The binder covers a mixed surface on L-rhamnose mutarotase from Bacillota: aromatic side chains on strands, a stretch of helices, and loops bearing both greasy and charged residues. It is a helical minibinder of 87 residues.

Target sequence: MNKSNKYAWTWRIKEEYLDEYVRMHENPWPEVLEEHKKAGIRNYSIFQNGNQFFYCFECDDVKAAFDYLSKSEICQKWNSITSKMVEGSFDLSDENTIRPLKEIFYLE

Starting binder: NEEELREKRKELARKVNELAEEVEKESGLSGLEKESWLEAGYSDEERKKAAKELYDLFVELYKDDEDYSFLKYLFAIYINYYPPDDQ

Modelled complex:
């Protein structure tokens, strides 16, 4: 469990989909935004460096939030589009693995 | 044992990549031109079964991981498989 209530990860986006991926997040579907708010997600930011993207959000109960989002039809549809753009495979030993990043510094 | 678990997790990753390659090869598509993975999903029952099998294997291999809930959600997104009400 993440005691800081912050959750961050990183993955790469396939080069052929970079422009579309960015456009989708610059103009997201309003219902997707509302579902994330209902799930209890706050301060959600996405940062880009080339094809590498960094995600961070705050949430008091991430298990409940993900359980809610996993059952949201509009979020499933959104994810079904964006998931095709993600590069690589699921591997815990890879530096580019889909695993929570450690918070090593915080200043309020 | 941790070495065996690590190898099984790597094999899961290989199987996921192989499934994605098969879907792309048969569809002739790799972009957003297709319908939602949820609506179209994989093209048939065989591929739906394969995705479910990979999801069930993920649960078995990661259920004791401290980040399990987080990883499970990202994995479900990655393979575009959302189990029914019996999660």
């Amino acid at each position: 469990m993440n005691k800081s209530n912050k959750y961050a990860w990183t993955w790469r986006i396939k080069e052929e989909y970079l422009d579309e991926y960015v456009r989708m997040h610059e103009n997201p579907w309003p219902e997707v935004l509302e579902e994330h708010k209902k799930a209890g997600i706050r301060n959600y930011s996405i940062f880009q460096n080339g094809n590498q993207f960094f995600y961070c959000f705050e949430c008091d109960d991430v298990k409940a939030a993900f359980d809610y989002l996993s059952k949201s039809e509009i979020c499933q549809k959104w994810n079904s589009i964006t998931s095709k753009m993600v590069e690589g495979s699921f591997d815990l030993s890879d530096e580019n693995t889909i695993r929570p990043l450690k918070e090593i510094f915080y200043l309020e | 044992n941790e070495e065996e678990l690590r190898e099984k997790r790597k094999e899961l990753a290989r199987k996921v990549n192989e499934l994605a390659e098969e879907v792309e090869k048969e569809s002739g598509l790799s972009g957003l031109e297709k319908e939602s993975w949820l609506e179209a999903g994989y093209s048939d029952e065989e591929r739906k079964k394969a995705a479910k099998e990979l999801y069930d294997l993920f649960v078995e291999l990661y259920k004791d991981d401290e980040d399990y809930s987080f990883l499970k959600y990202l994995f479900a997104i990655y393979i575009n498989y959302y189990p029914p009400d019996d999660q």

Nothing here has been measured: the structures and their effects on binding are all computed predictions. Each step makes an edit to the parent, the best binder so far, and is compared with it.

## Step 1: position 75

Binder F75, in helix 4, rests against target F90. What does F to Y at position 75 do?

Prediction: The variant scores level with the parent, which stays. Y75 keeps target F90 and also reaches L92, with no evident benefit in this setting.

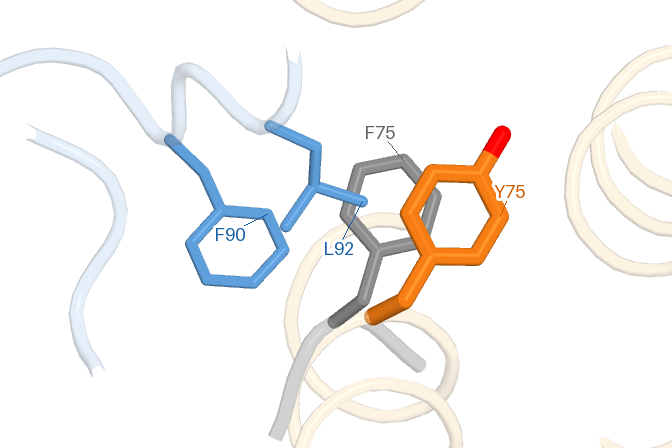
F to Y at position 75, with the old side chain in gray, the new one in orange, and target F90 and L92 in blue. These views use one predicted model apiece and draw its polar contacts as dashes; only those that persist from model to model count as bonds in the text.

## Step 2: position 82

In a binder loop, Y82 lies against target Q76. How does Y to S at position 82 fare?

Prediction: Little changes, and the edit is not kept. Serine only grazes target S70 and Q76. The binder shifts, losing salt bridges to target R99 while gaining contact with L92 and I98, changes that may offset each other.

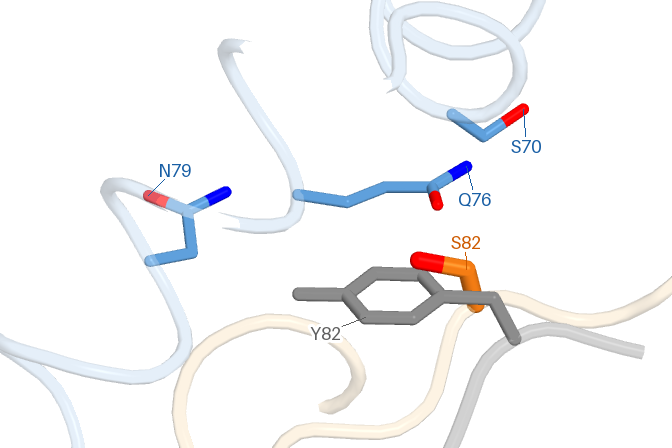
Y to S at position 82, with target S70, Q76 and N79.

## Step 3: position 20

Binder A20, in helix 1, has no consistent contact with the target. What follows from A to R at position 20?

Prediction: The edit is expected to help and joins the parent. Arginine brushes target S83 and K84. Its length probably brings polar groups within reach, although such light contact explains little by itself.

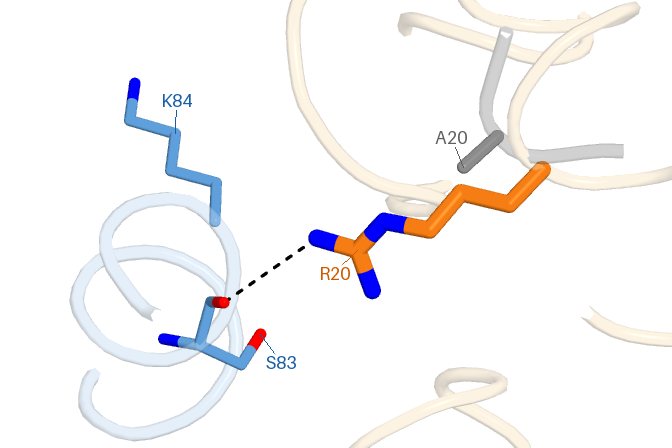
A to R at position 20, beside target S83 and K84.

## Step 4: position 12

Also in helix 1, binder L12 touches target L92. What about L to R at position 12?

Prediction: This scores far below the parent, so leucine stays. Arginine finds no stable partner, the binder moves, and binder N17 loses its hydrogen bond to the backbone of target F90. A charge seems poorly suited to this greasy spot.

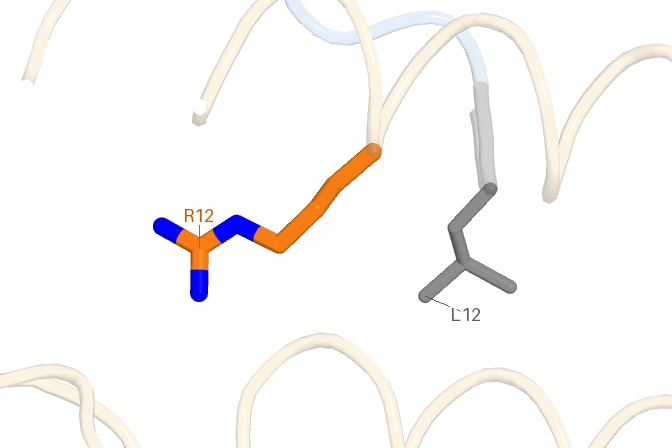
L to R at position 12, with the old binder overlaid on the new pose and no target residue near enough to draw.

## Step 5: position 73

From helix 4, binder Y73 contacts target F66 and L69 and hydrogen-bonds to N79. How does Y to K at position 73 compare?

Prediction: It is expected to hurt badly and is dropped. Lysine keeps target F66 and forms a salt bridge with target D67, but loses L69 and N79 as the pose changes. The ion pair apparently cannot replace the ring and its hydroxyl.

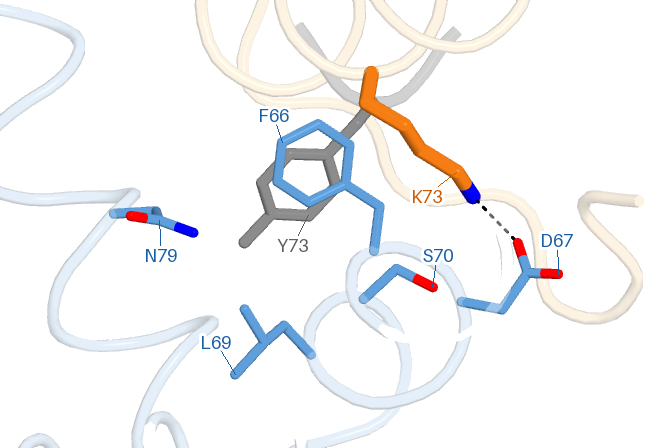
Y to K at position 73, among target F66, D67, L69, S70 and N79.

## Step 6: position 17

Binder N17, in helix 1, touches target S89 and hydrogen-bonds to the backbone of F90. What does N to I at position 17 bring?

Prediction: The variant scores above the parent and replaces it. Isoleucine keeps target S89 but gives up the hydrogen bond. Elsewhere, binder R20 bonds to the backbone of target K84 and binder F58 meets target F90, while some contact with target L92 goes. Isoleucine may seat the helix more favorably.

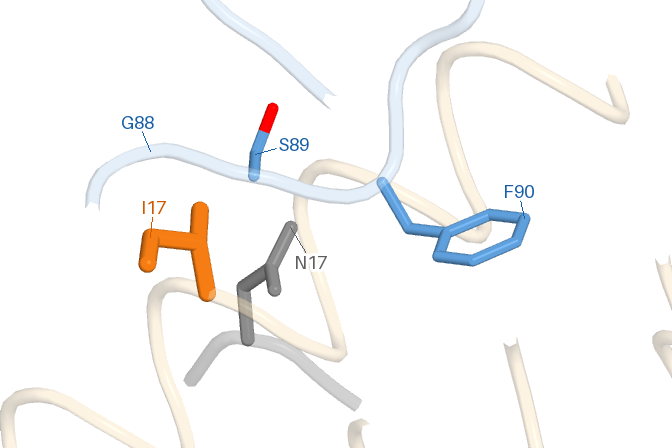
N to I at position 17, with target G88, S89 and F90.

## Step 7: position 77

Binder I77, in helix 4, sits against target N79. What happens with I to F at position 77?

Prediction: The two designs score about alike, and isoleucine stays. The ring reaches target W11, T82, S83 and V86 as well as N79, so broader contact need not improve predicted binding.

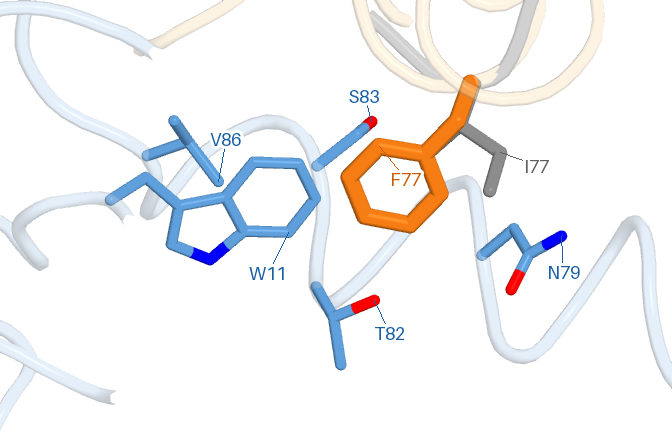
I to F at position 77, among target W11, N79, T82, S83 and V86.

## Step 8: position 70

Binder F70, in helix 4, nestles among target Y7, A8, W9, F66 and P100. How does F to T at position 70 fare?

Prediction: Threonine is expected to help and is carried forward. It only skims target Y7, W9 and F66, but binder A13 now meets target F90 and binder R20 bonds to the backbone of target S83. A smaller side chain may let the rest of the interface settle.

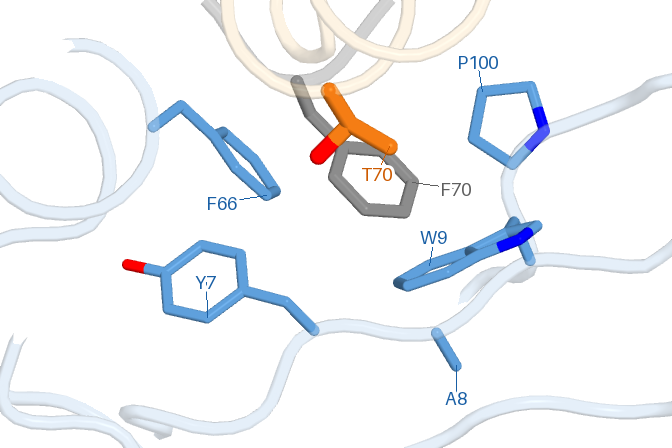
F to T at position 70, with target Y7, A8, W9, F66 and P100.

## Step 9: position 75

Binder F75 still rests on target F90 from helix 4. What does F to Y at position 75 do in the current parent?

Prediction: This time it scores far below the parent and is discarded. Tyrosine keeps target F90, but binder A13 loses that residue, and binder R20 loses its bonds to the backbone of target K84 and V86. The intervening edits may have left less room for a hydroxyl that is tolerated in step 1.

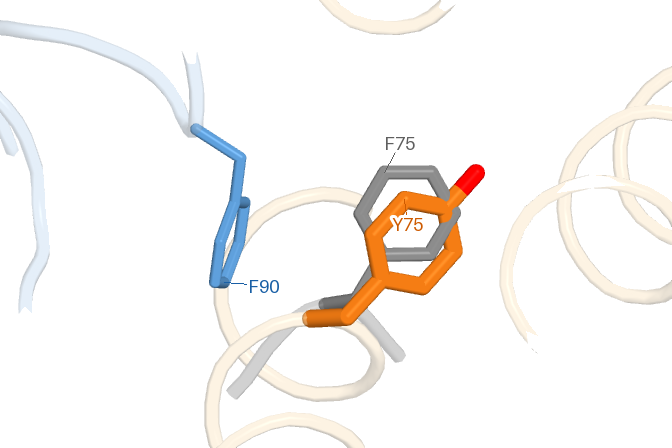
F to Y at position 75, beside target F90.

## Step 10: position 67

The binder's D67, in a loop, touches target P100. What is the effect of D to K at position 67?

Prediction: No real difference is expected, and the parent stands. Lysine also touches target P100, suggesting that this contact depends little on charge.

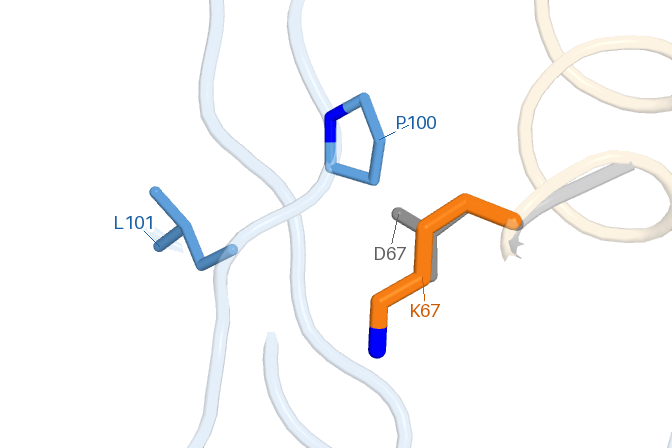
D to K at position 67, with target P100 and L101.

## Step 11: position 74

In helix 4, binder L74 meets target W9, W11 and F90. How does L to I at position 74 compare?

Prediction: It scores on a par with the parent, so leucine remains. Isoleucine contacts the same aromatic residues, which seem to accept either greasy shape.

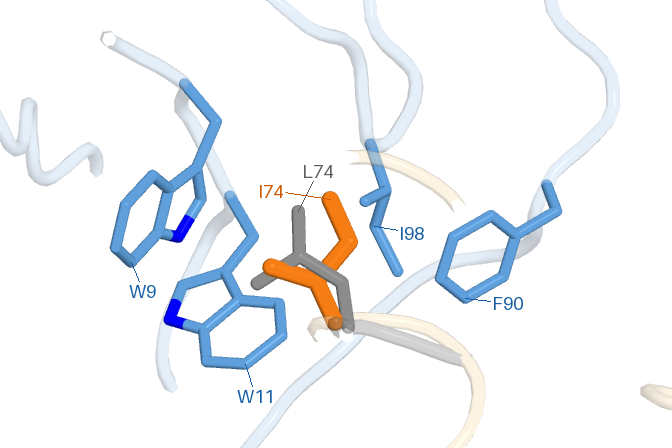
L to I at position 74, among target W9, W11, F90 and I98.

## Step 12: position 20

Binder R20, in helix 1, now hydrogen-bonds to the backbone of target S83, K84 and V86, close to the positive charge of target K14. What comes of R to M at position 20?

Prediction: The edit is expected to hurt greatly, and arginine is retained. Methionine makes no lasting contact, the binder shifts, and binder E24 and S30 lose their polar links to target K14. Length alone seems insufficient, probably because methionine's side chain cannot donate hydrogen bonds to backbone carbonyls.

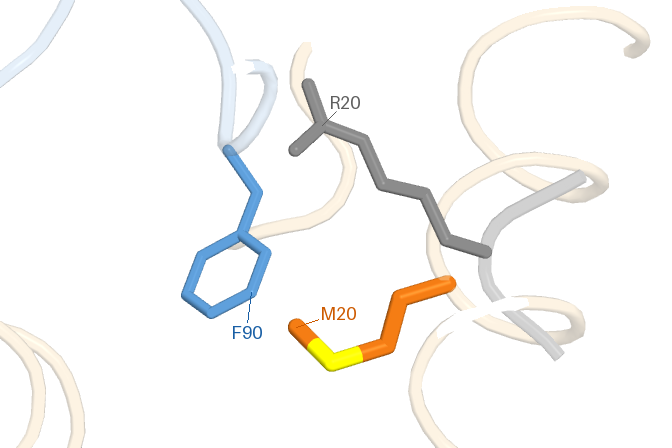
R to M at position 20, with target F90 and the old binder overlaid on the new pose.

## Step 13: position 84

Binder P84 lies in a loop with no regular target contact. What does P to A at position 84 do?

Prediction: Scoring above the parent, this variant takes its place. Alanine has no regular contact either, while binder L71 loses target L92 and binder Y78 loses its packing against target G88. The contacts do not explain the gain.

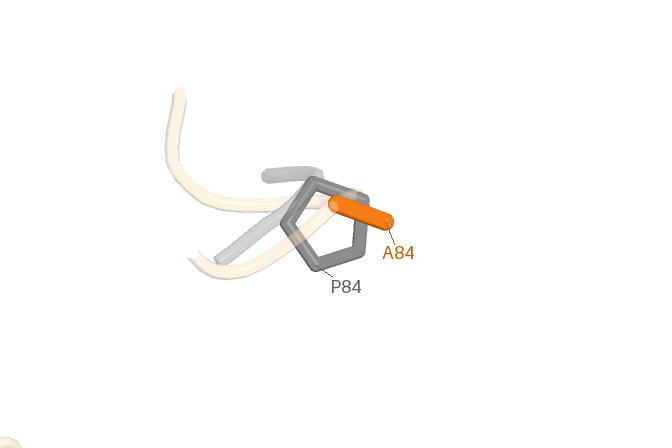
P to A at position 84, with no target residue near enough to draw.

## Step 14: position 13

Binder A13, in helix 1, lies against target F90 and D91. What about A to E at position 13?

Prediction: The result scores far below the parent and is set aside. Glutamate touches target S89 and F90 and bonds to the F90 backbone, but the binder moves and its R20 loses the backbone of target K84 and V86. A larger, charged residue probably displaces the helix.

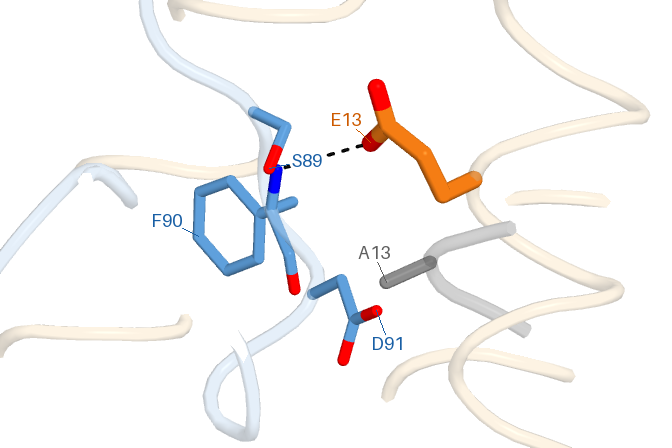
A to E at position 13, with target S89, F90 and D91.

## Step 15: position 10

A turn earlier in helix 1, binder K10 contacts target D91. How does K to H at position 10 fare?

Prediction: Histidine is expected to hurt, so lysine stays. It touches and hydrogen-bonds to target D91, while binder T70 loses target W9. Being mostly neutral, histidine may complement the acidic D91 less well.

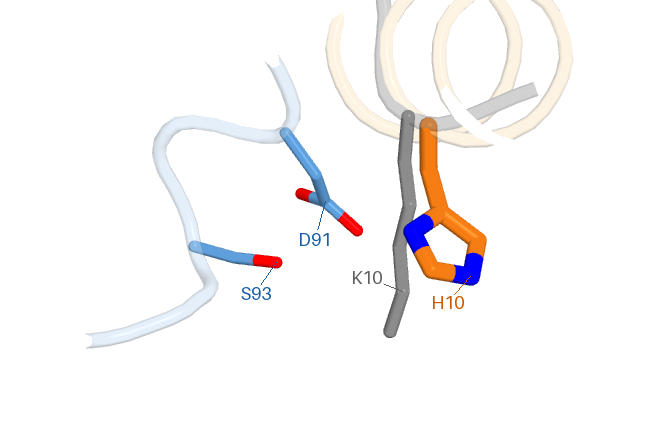
K to H at position 10, with target D91 and S93.

## Step 16: position 73

Binder Y73, in helix 4, still contacts target F66 and L69 and bonds to N79. What follows from Y to F at position 73?

Prediction: The variant scores below the parent and is not kept. The ring retains target F66 and L69, but the bond to N79 disappears, which suggests that the hydroxyl contributes.

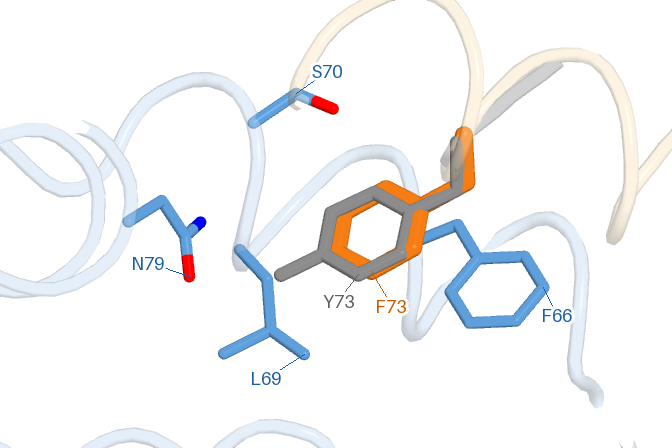
Y to F at position 73, among target F66, L69, S70 and N79.

## What this target wants

The best design overall: NEEELREKRKELARKVIELREEVEKESGLSGLEKESWLEAGYSDEERKKAAKELYDLFVELYKDDEDYSTLKYLFAIYINYYPADDQ

It combines A to R at position 20, N to I at position 17, F to T at position 70 and P to A at position 84. It scores far above the start, and its interface is predicted with confidence.

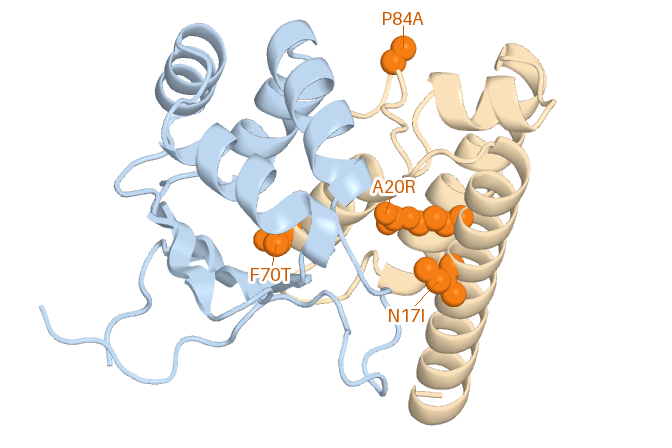
The final complex, with the target in pale blue, the binder in pale orange, and side chains that differ from the start as orange spheres.

On binder helix 4, the predictions favor a largely greasy face against the target's aromatic residues. That means tyrosine at 73, with both ring and hydroxyl, leucine or isoleucine at 74, and phenylalanine at 75. Extra bulk brings no evident reward: threonine is preferred to phenylalanine at 70, and a ring at 77 makes little difference.

On binder helix 1, they favor arginine at 20 to hydrogen-bond to the target backbone, isoleucine at 17, a small residue at 13, leucine at 12, and lysine at 10 beside target D91. In the binder's loops, positions 67 and 82 tolerate the edits tried, and alanine is preferred at 84 for no clear reason.

The predictions argue against arginine at 12, glutamate at 13, histidine at 10, methionine at 20, lysine or phenylalanine at 73 and, in the later parent, tyrosine at 75. Several of these add a local contact while losing others, so each new contact is best judged by what happens across the whole interface.